Shaping a minibinder against a DUF1287 protein

Our starting design is a minibinder of 78 residues, folded into three helices that lie against a DUF1287 domain-containing protein from Pseudomonadota. Nothing here has been measured: every structure and every effect on binding is a computed prediction.

The target sequence: MLTRRSALLCGLAMPLAPAQLFKETLPWPTRLVNSARRQIGVTRTYDPAYVQLDYPMGDIPRDRGVCTDVIIRAYRDAFQIDLQKLVHEDMMEAFNSYPAIWGLTRPDRNIDHRRVPNLERFIERYGSALSTPSKVTDWKAGDLYTMRYKGSLPHIGIVSDRTSYSGTPLVIHNIGWGTSEDDIIGRFDFERRFRLSPMSLI

The starting binder: MSEDYIKLMNDLMEIIVKRNLKRFNGDTEKVREVFESVLKGFRHLFEFNGLPFDDEDKEFEKKFVEMFEEFLKKYASQ

The predicted pose of the binder on its target:
Amino acid sequence: MLTRRSALLCGLAMPLAPAQLFKETLPWPTRLVNSARRQIGVTRTYDPAYVQLDYPMGDIPRDRGVCTDVIIRAYRDAFQIDLQKLVHEDMMEAFNSYPAIWGLTRPDRNIDHRRVPNLERFIERYGSALSTPSKVTDWKAGDLYTMRYKGSLPHIGIVSDRTSYSGTPLVIHNIGWGTSEDDIIGRFDFERRFRLSPMSLI
Amino acid sequence: MSEDYIKLMNDLMEIIVKRNLKRFNGDTEKVREVFESVLKGFRHLFEFNGLPFDDEDKEFEKKFVEMFEEFLKKYASQ
């Protein structure tokens, strides 16, 4: 039994191209950043309209989205991880652990994962909320960046492996103009850093 | 709003206007359509997050429009 199964797996695995093997062995932060960067030029607008989504794996057309969709799509594309499902399931089990900002009495699978405060809480529960670095150059590629515009309006993006001329890492995000890679670290209120390993989610 | 926010928004607006003028081959009406969509989205962000849109937000929106018009005028004839 084990011998037949091993022979079949070996036969199926041998045709893999070397480039595909190298992609599969890249560090997960590199894979996340690469998946986020592929959204540049694809997601071209910001669209905060409430929509009913398929479940699981619901999304709106990729030419538009909100800031959280950059993260949702990057985790789906890089790791086959569905944050819609994971956030919603955790909110079903632990609703009182999540922010009560919107006056809801129960989770809503159409939007749970699309709200920055819910993602921040999910990552606090299943990933790591890290201290904000004293040096802007200490932000790590693949970390998640959040902030508050005017102390209240939340935003999220993915810390890039590319830097500004001053060495500050860029952020891949959609702040209103579609997905882009911009120099924003150190410029907003309530900046936070998170890390969400795909290994923590499987 | 801190001076750092105003500077950041101003710098981003310059980049965005230049990008969109290139994207649309200098067609200012199409660039304006994109910006109008951004303005609608800005107000929707407050609703999406359960926040009121107050007089400070309206004043910032006016500055945001002024930045856009300034850069559109500057670069549209290039």

On the binder's first helix, Tyr5 and Leu8 rest against the target's Phe188, and Arg19 forms a salt bridge with the target's Asp182. Binder residues Met13, Ile16, Val34, Phe35 and Val38 gather around the target's Trp177. The end of the second helix and the loop after it cover target residues including Tyr46, Pro48 and Leu153, while the third helix reaches the target's Tyr149 and Lys150. Every mutation is made in the binder, starting from the best design so far, which we call the incumbent.

Is Y5L worth synthesizing if we want tighter binding? Probably not, as predicted binding looks unchanged. The tyrosine touches the target's Phe188 and hydrogen-bonds to its Asp189, whereas leucine leans on the target's Tyr149. One contact may make up for the others. The starting design remains the incumbent.

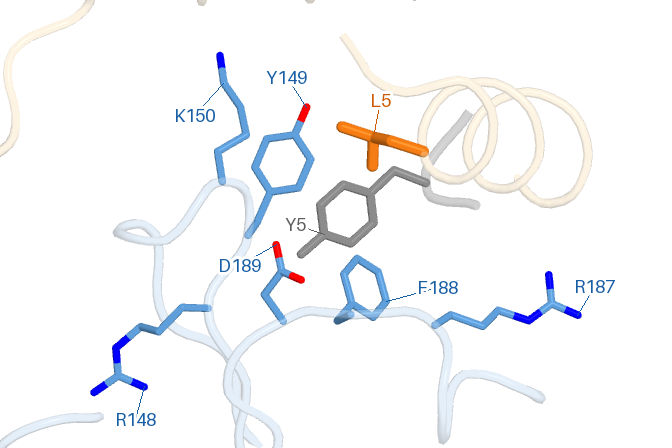
Y5L beside target Tyr149, Phe188 and Asp189, with the old side chain in gray, the new one in orange and target residues in blue. Each close-up shows one of several predicted models, with close polar atoms joined by dashes; some don't hold up in repeat predictions, and the text doesn't count them.

How should L8V rank against the incumbent? Far above it in predicted binding, so it is carried forward. At this first-helix position, valine keeps leucine's contacts with target Arg187 and Phe188 but leaves target Ile184 to the binder's Leu12. Binder Asp11 gains a salt bridge to Arg187, and binder Tyr5 a hydrogen bond to the backbone of target Lys150. The shorter side chain plausibly lets the helix settle where its neighbors can do more.

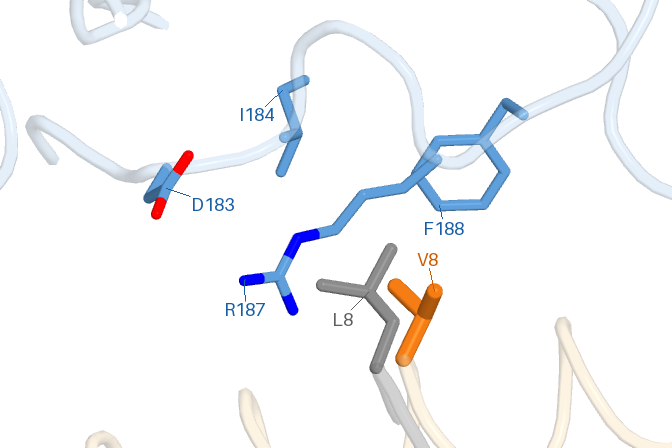
L8V with target Ile184, Arg187 and Phe188.

What happens to affinity when Y5F is introduced? Predicted affinity holds steady, and the incumbent stays. Without the hydroxyl, the hydrogen bonds to the target's Lys150 backbone and Asp189 disappear, but the ring still lies against target Tyr149 and Phe188. Those bonds may be worth little because water can satisfy the same groups.

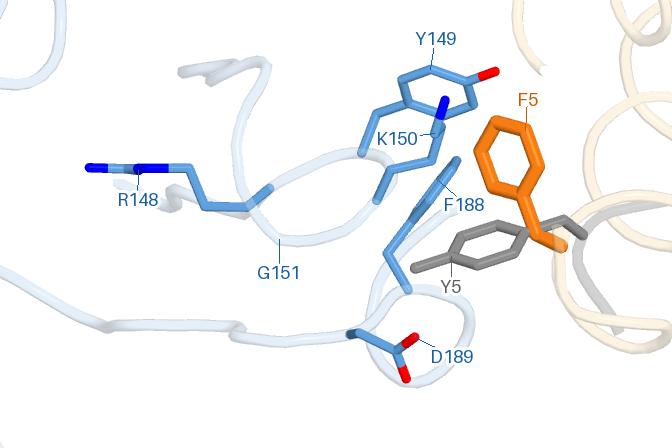
Y5F with target Tyr149, Lys150, Phe188 and Asp189.

What is the net effect of L51M, in the loop after the second helix? A net loss in computed binding. Methionine meets the target's Ser152 and Leu153 just as leucine does, so these contacts do not explain the result. Perhaps the flexible chain fits less snugly than branched leucine, or costs more to hold still.

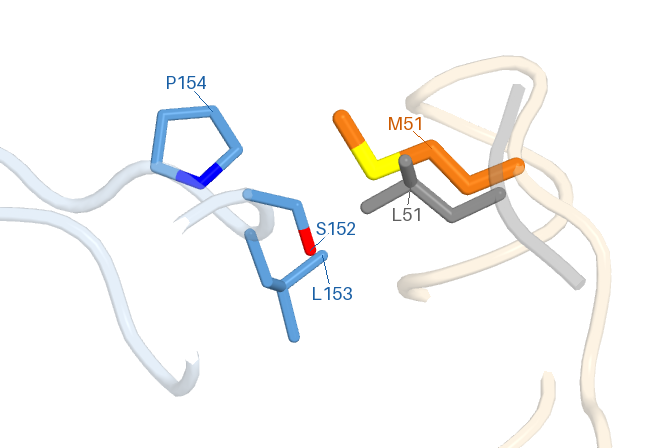
L51M with target Ser152, Leu153 and Pro154.

Suppose we introduce Y5L now that Val8 is in place: what happens to binding? Little change is predicted, and we keep the tyrosine. Leucine gives up the hydrogen bonds yet still touches the target's Tyr149 and Phe188. A nonpolar side chain seems sufficient here, even without a ring.

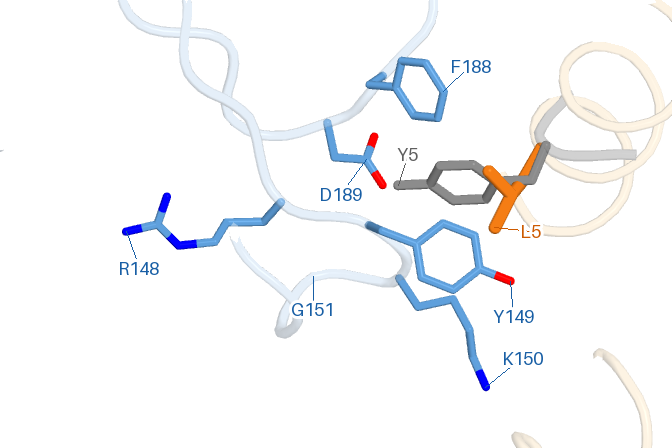
Y5L with target Tyr149, Lys150, Phe188 and Asp189.

Does E56W, on the third helix, disrupt association with the target? No, modelled association is about the same, and the incumbent stands. Tryptophan trades glutamate's salt bridge to target Lys150 for packing against that lysine and the neighboring Tyr149. Meanwhile the binder's Asp54 takes up a salt bridge with Lys150, which may compensate.

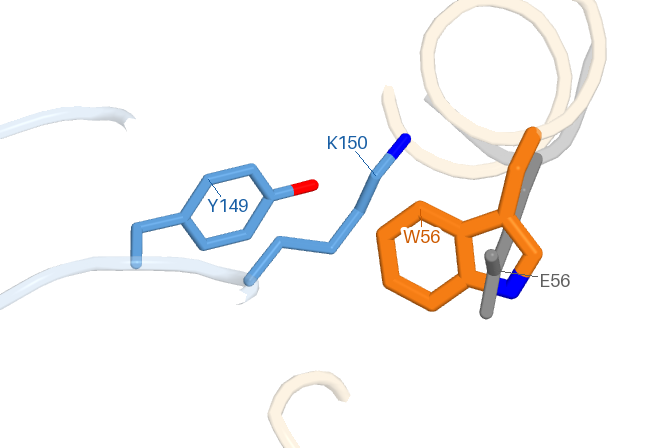
E56W with target Tyr149 and Lys150.

Is a design carrying both R19N and L45E worth making? No, it is predicted to bind far worse. Asparagine loses the salt bridge to target Asp182 and finds no lasting partner. On the second helix, Glu45 keeps leucine's contacts with target Tyr46 and Leu153 and adds a hydrogen bond to that tyrosine, but it puts a charge in largely nonpolar company. This pair alone cannot tell us which mutation does the damage.

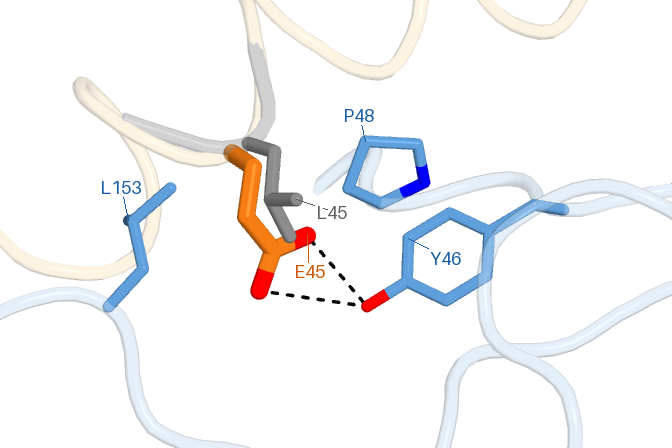
L45E with target Tyr46, Pro48 and Leu153.

Where does R19N rank by itself? Far below the incumbent in predicted binding. Again the short, neutral asparagine cannot replace arginine's pairing with target Asp182. This mutation is enough to produce a large loss, which leaves the effect of L45E unresolved.

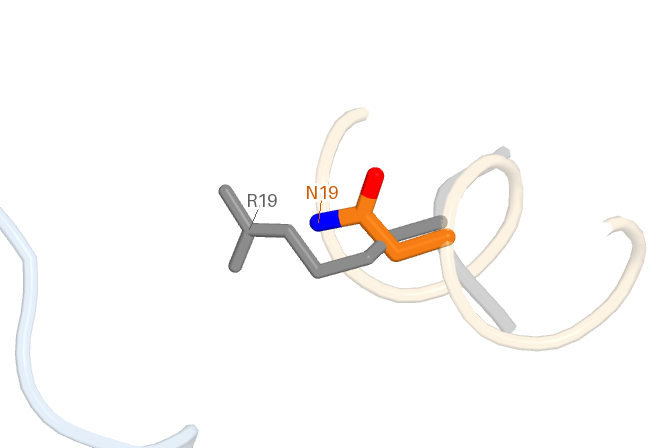
R19N, with the earlier binder superimposed on the new pose.

What does F48V, near the end of the second helix, do to affinity? Predicted affinity falls. The phenylalanine ring nestles among the target's Pro48, Val66, Ile111 and Arg114, while valine only grazes target Trp102 and Arg115. Valine is hydrophobic too, but apparently too small to fill this site.

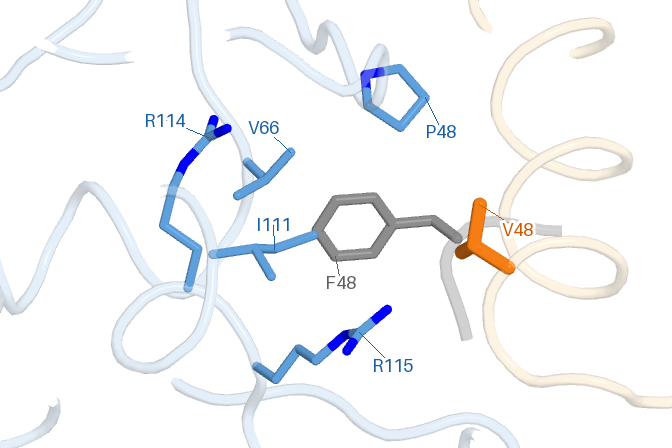
F48V with target Pro48, Val66, Ile111, Arg114 and Arg115.

What is the net effect of combining Y5R and L45W? A predicted net loss. Arg5 stays against target Tyr149 and Lys150 but loses the tyrosine's hydrogen bonds and its contact with target Phe188. Trp45 keeps target Leu153, exchanges target Tyr46 for Tyr149, and hydrogen-bonds to the backbone of target Pro154. The new charge, the added bulk or both could be responsible.

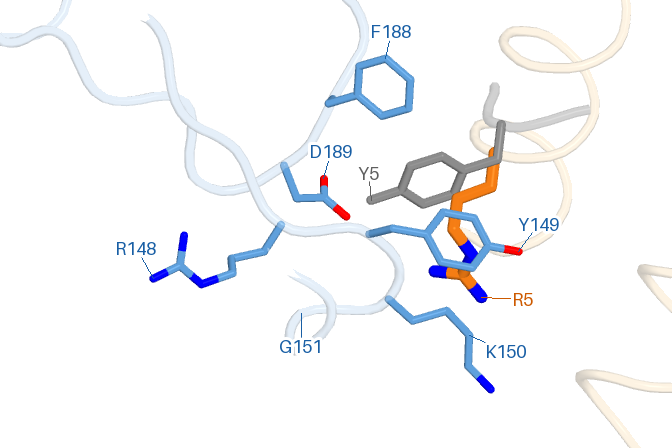
Y5R with target Tyr149, Lys150, Phe188 and Asp189.

Suppose we try F48M: how would binding respond? We would expect it to weaken. Of the target residues that surround the ring, methionine retains only Pro48. Taken with the valine result, this suggests that the site prefers a broad aromatic surface.

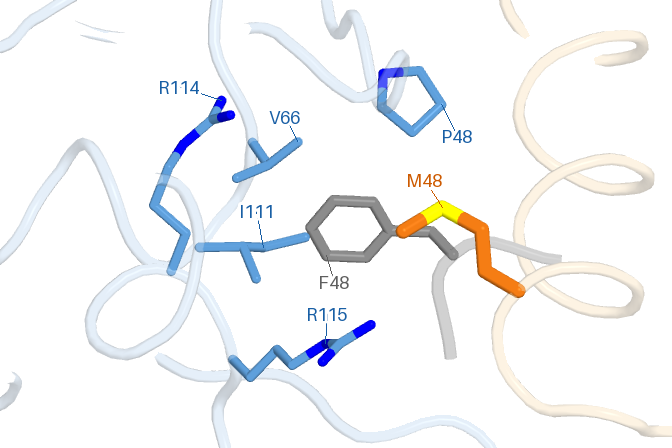
F48M with target Pro48, Val66, Ile111 and Arg114.

Does L51Y disrupt association? Yes, it is predicted to weaken it. Tyrosine preserves the contacts with target Ser152 and Leu153 and even adds a hydrogen bond to the serine's backbone, so the contacts offer no clear cause. With methionine and tyrosine both falling short, leucine's compact shape may be what matters.

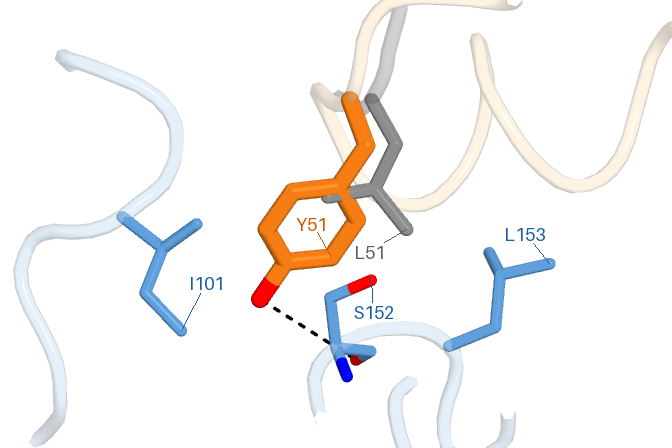
L51Y with target Ile101, Ser152 and Leu153.

Would F35L be worth synthesizing for tighter binding? No, its computed binding is worse. From the second helix, phenylalanine reaches the target's Trp177, while leucine makes no persistent contact with the target. The smaller residue probably leaves a gap in the hydrophobic cradle around that tryptophan.

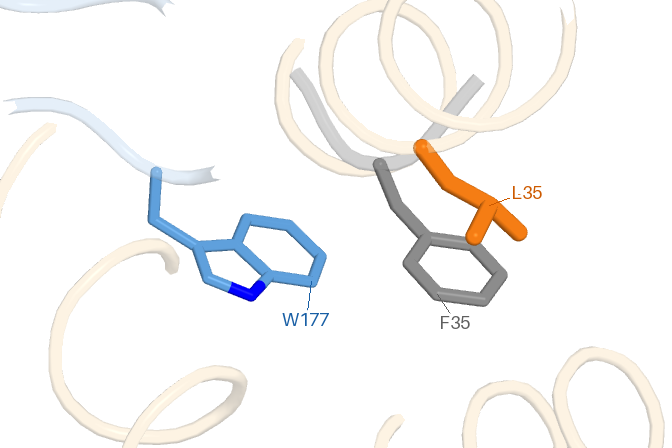
F35L with target Trp177.

How should we rank L45A? Above the incumbent in predicted binding, so it joins L8V. Alanine still touches the target's Tyr46 and Leu153. In addition, binder His44 now meets target Pro48, and binder Asp54 forms a salt bridge with target Lys150. These contacts also appear in designs that do not improve, so a likelier explanation is that the small side chain relieves crowding.

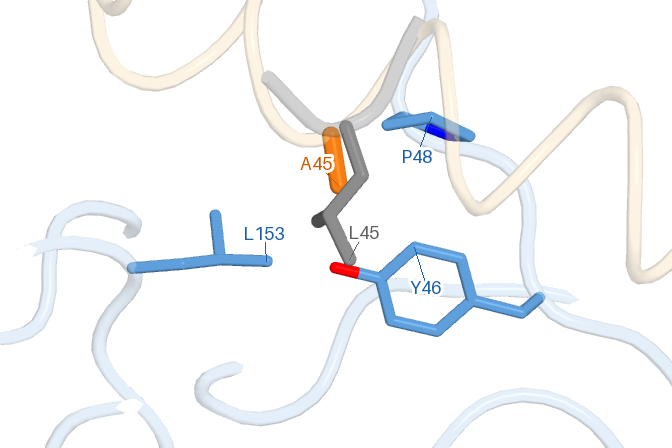
L45A with target Tyr46, Pro48 and Leu153.

What happens to affinity with R19L? Predicted affinity falls steeply. The salt bridge to target Asp182 goes, and leucine holds on to nothing in its place. A polar replacement and a nonpolar one have now fared similarly, which points to arginine's charge and reach as the useful properties.

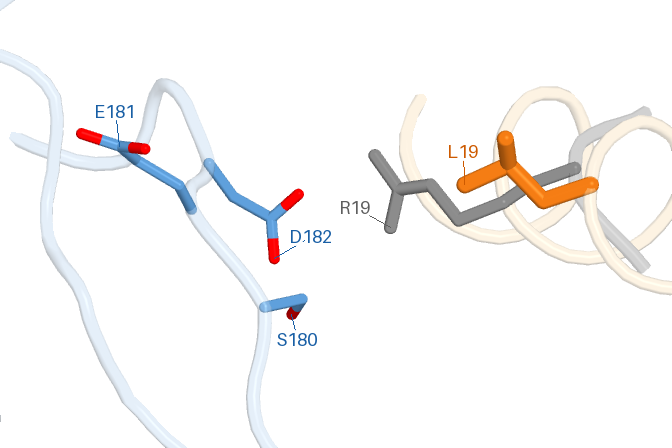
R19L with target Ser180, Glu181 and Asp182.

What is the net effect of Y5F in the incumbent that carries Ala45? Essentially none is predicted, and Tyr5 stays. Either ring rests against the target's Tyr149 and Phe188, so the hydroxyl again looks dispensable.

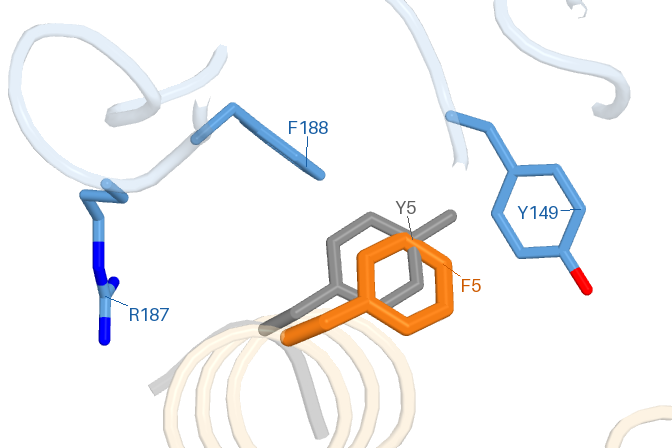
Y5F with target Tyr149, Arg187 and Phe188.

Suppose D4K is introduced near the start of the first helix: what becomes of binding? It is predicted to improve, and this design becomes the incumbent. Aspartate only brushes the target's Arg187. Lysine lies along target Arg187 and Phe188 and forms a salt bridge with target Asp189. Reversing the charge near that acidic residue probably supplies an attraction that was missing.

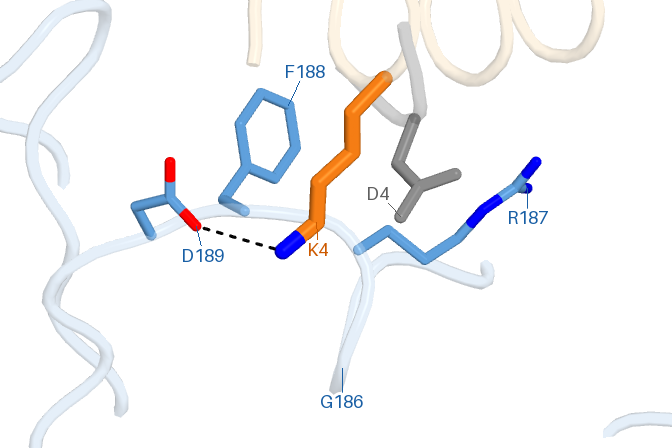
D4K with target Arg187, Phe188 and Asp189.

Do H44G and F60M together disrupt association? No, they promote it in the prediction, and both are kept. On the second helix, glycine retains only a glancing contact with target Pro48, where histidine had rested. On the third, methionine settles against target Tyr149, which phenylalanine scarcely reached. Binder Asp57 gains a hydrogen bond to that tyrosine and binder Tyr5 meets target Met147, although Tyr5 loses its backbone partner and binder Lys4 its packing. A better fit around Tyr149 is plausible, but neither mutation is tested alone, so the credit belongs to the pair.

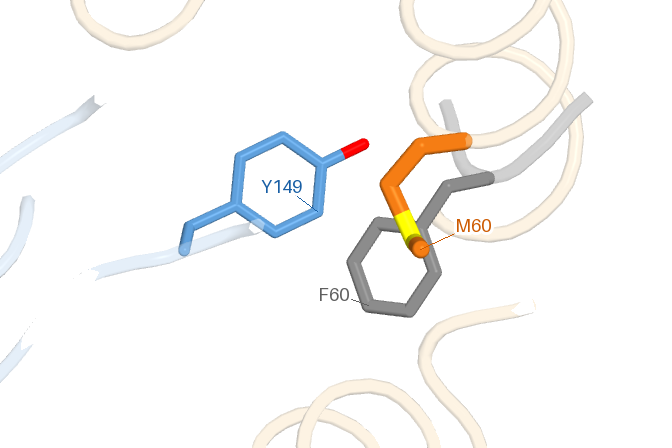
F60M with target Tyr149.

The best design overall carries D4K, L8V, H44G, L45A and F60M. It is predicted to bind far better than the start, and its interface is modelled with confidence.

Its sequence: MSEKYIKVMNDLMEIIVKRNLKRFNGDTEKVREVFESVLKGFRGAFEFNGLPFDDEDKEMEKKFVEMFEEFLKKYASQ

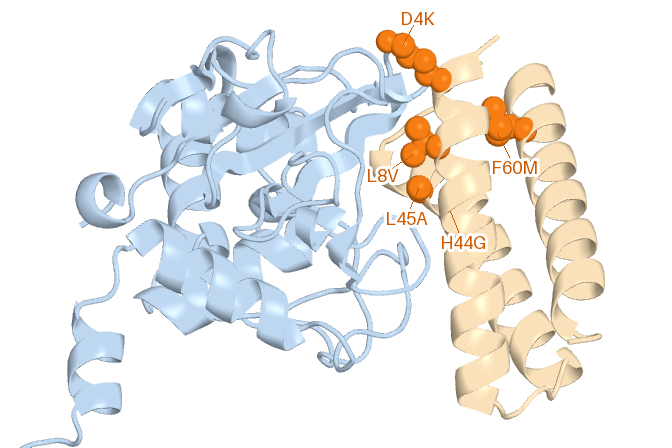
The whole final complex, with the target in pale blue, the binder in pale orange and side chains that differ from the start as orange spheres.

So what does this target want from a binder? The predictions favor nonpolar side chains matched in size to each site. They prefer phenylalanine at binder position 48, among target Pro48, Val66, Ile111 and Arg114, and leucine at 51, against target Ser152 and Leu153. Smaller residues do better than leucine elsewhere: valine at 8, facing target Arg187 and Phe188, and alanine at 45, facing target Tyr46. Position 5 accepts tyrosine, phenylalanine or leucine, and the binder's Gly44 and Met60 are favored as a pair.

The predictions also favor complementary charges, with lysine at 4 for target Asp189 and acidic binder residues near target Lys150 and Arg187. They support keeping the binder's Arg19 and Phe35 too, although the contacts these make with target Asp182 and Trp177 in earlier designs are not among the steady ones in the final model. The changes to avoid, on this computed evidence, are smaller nonaromatic residues at 35 or 48, methionine or tyrosine at 51 and, above all, a neutral residue in place of Arg19.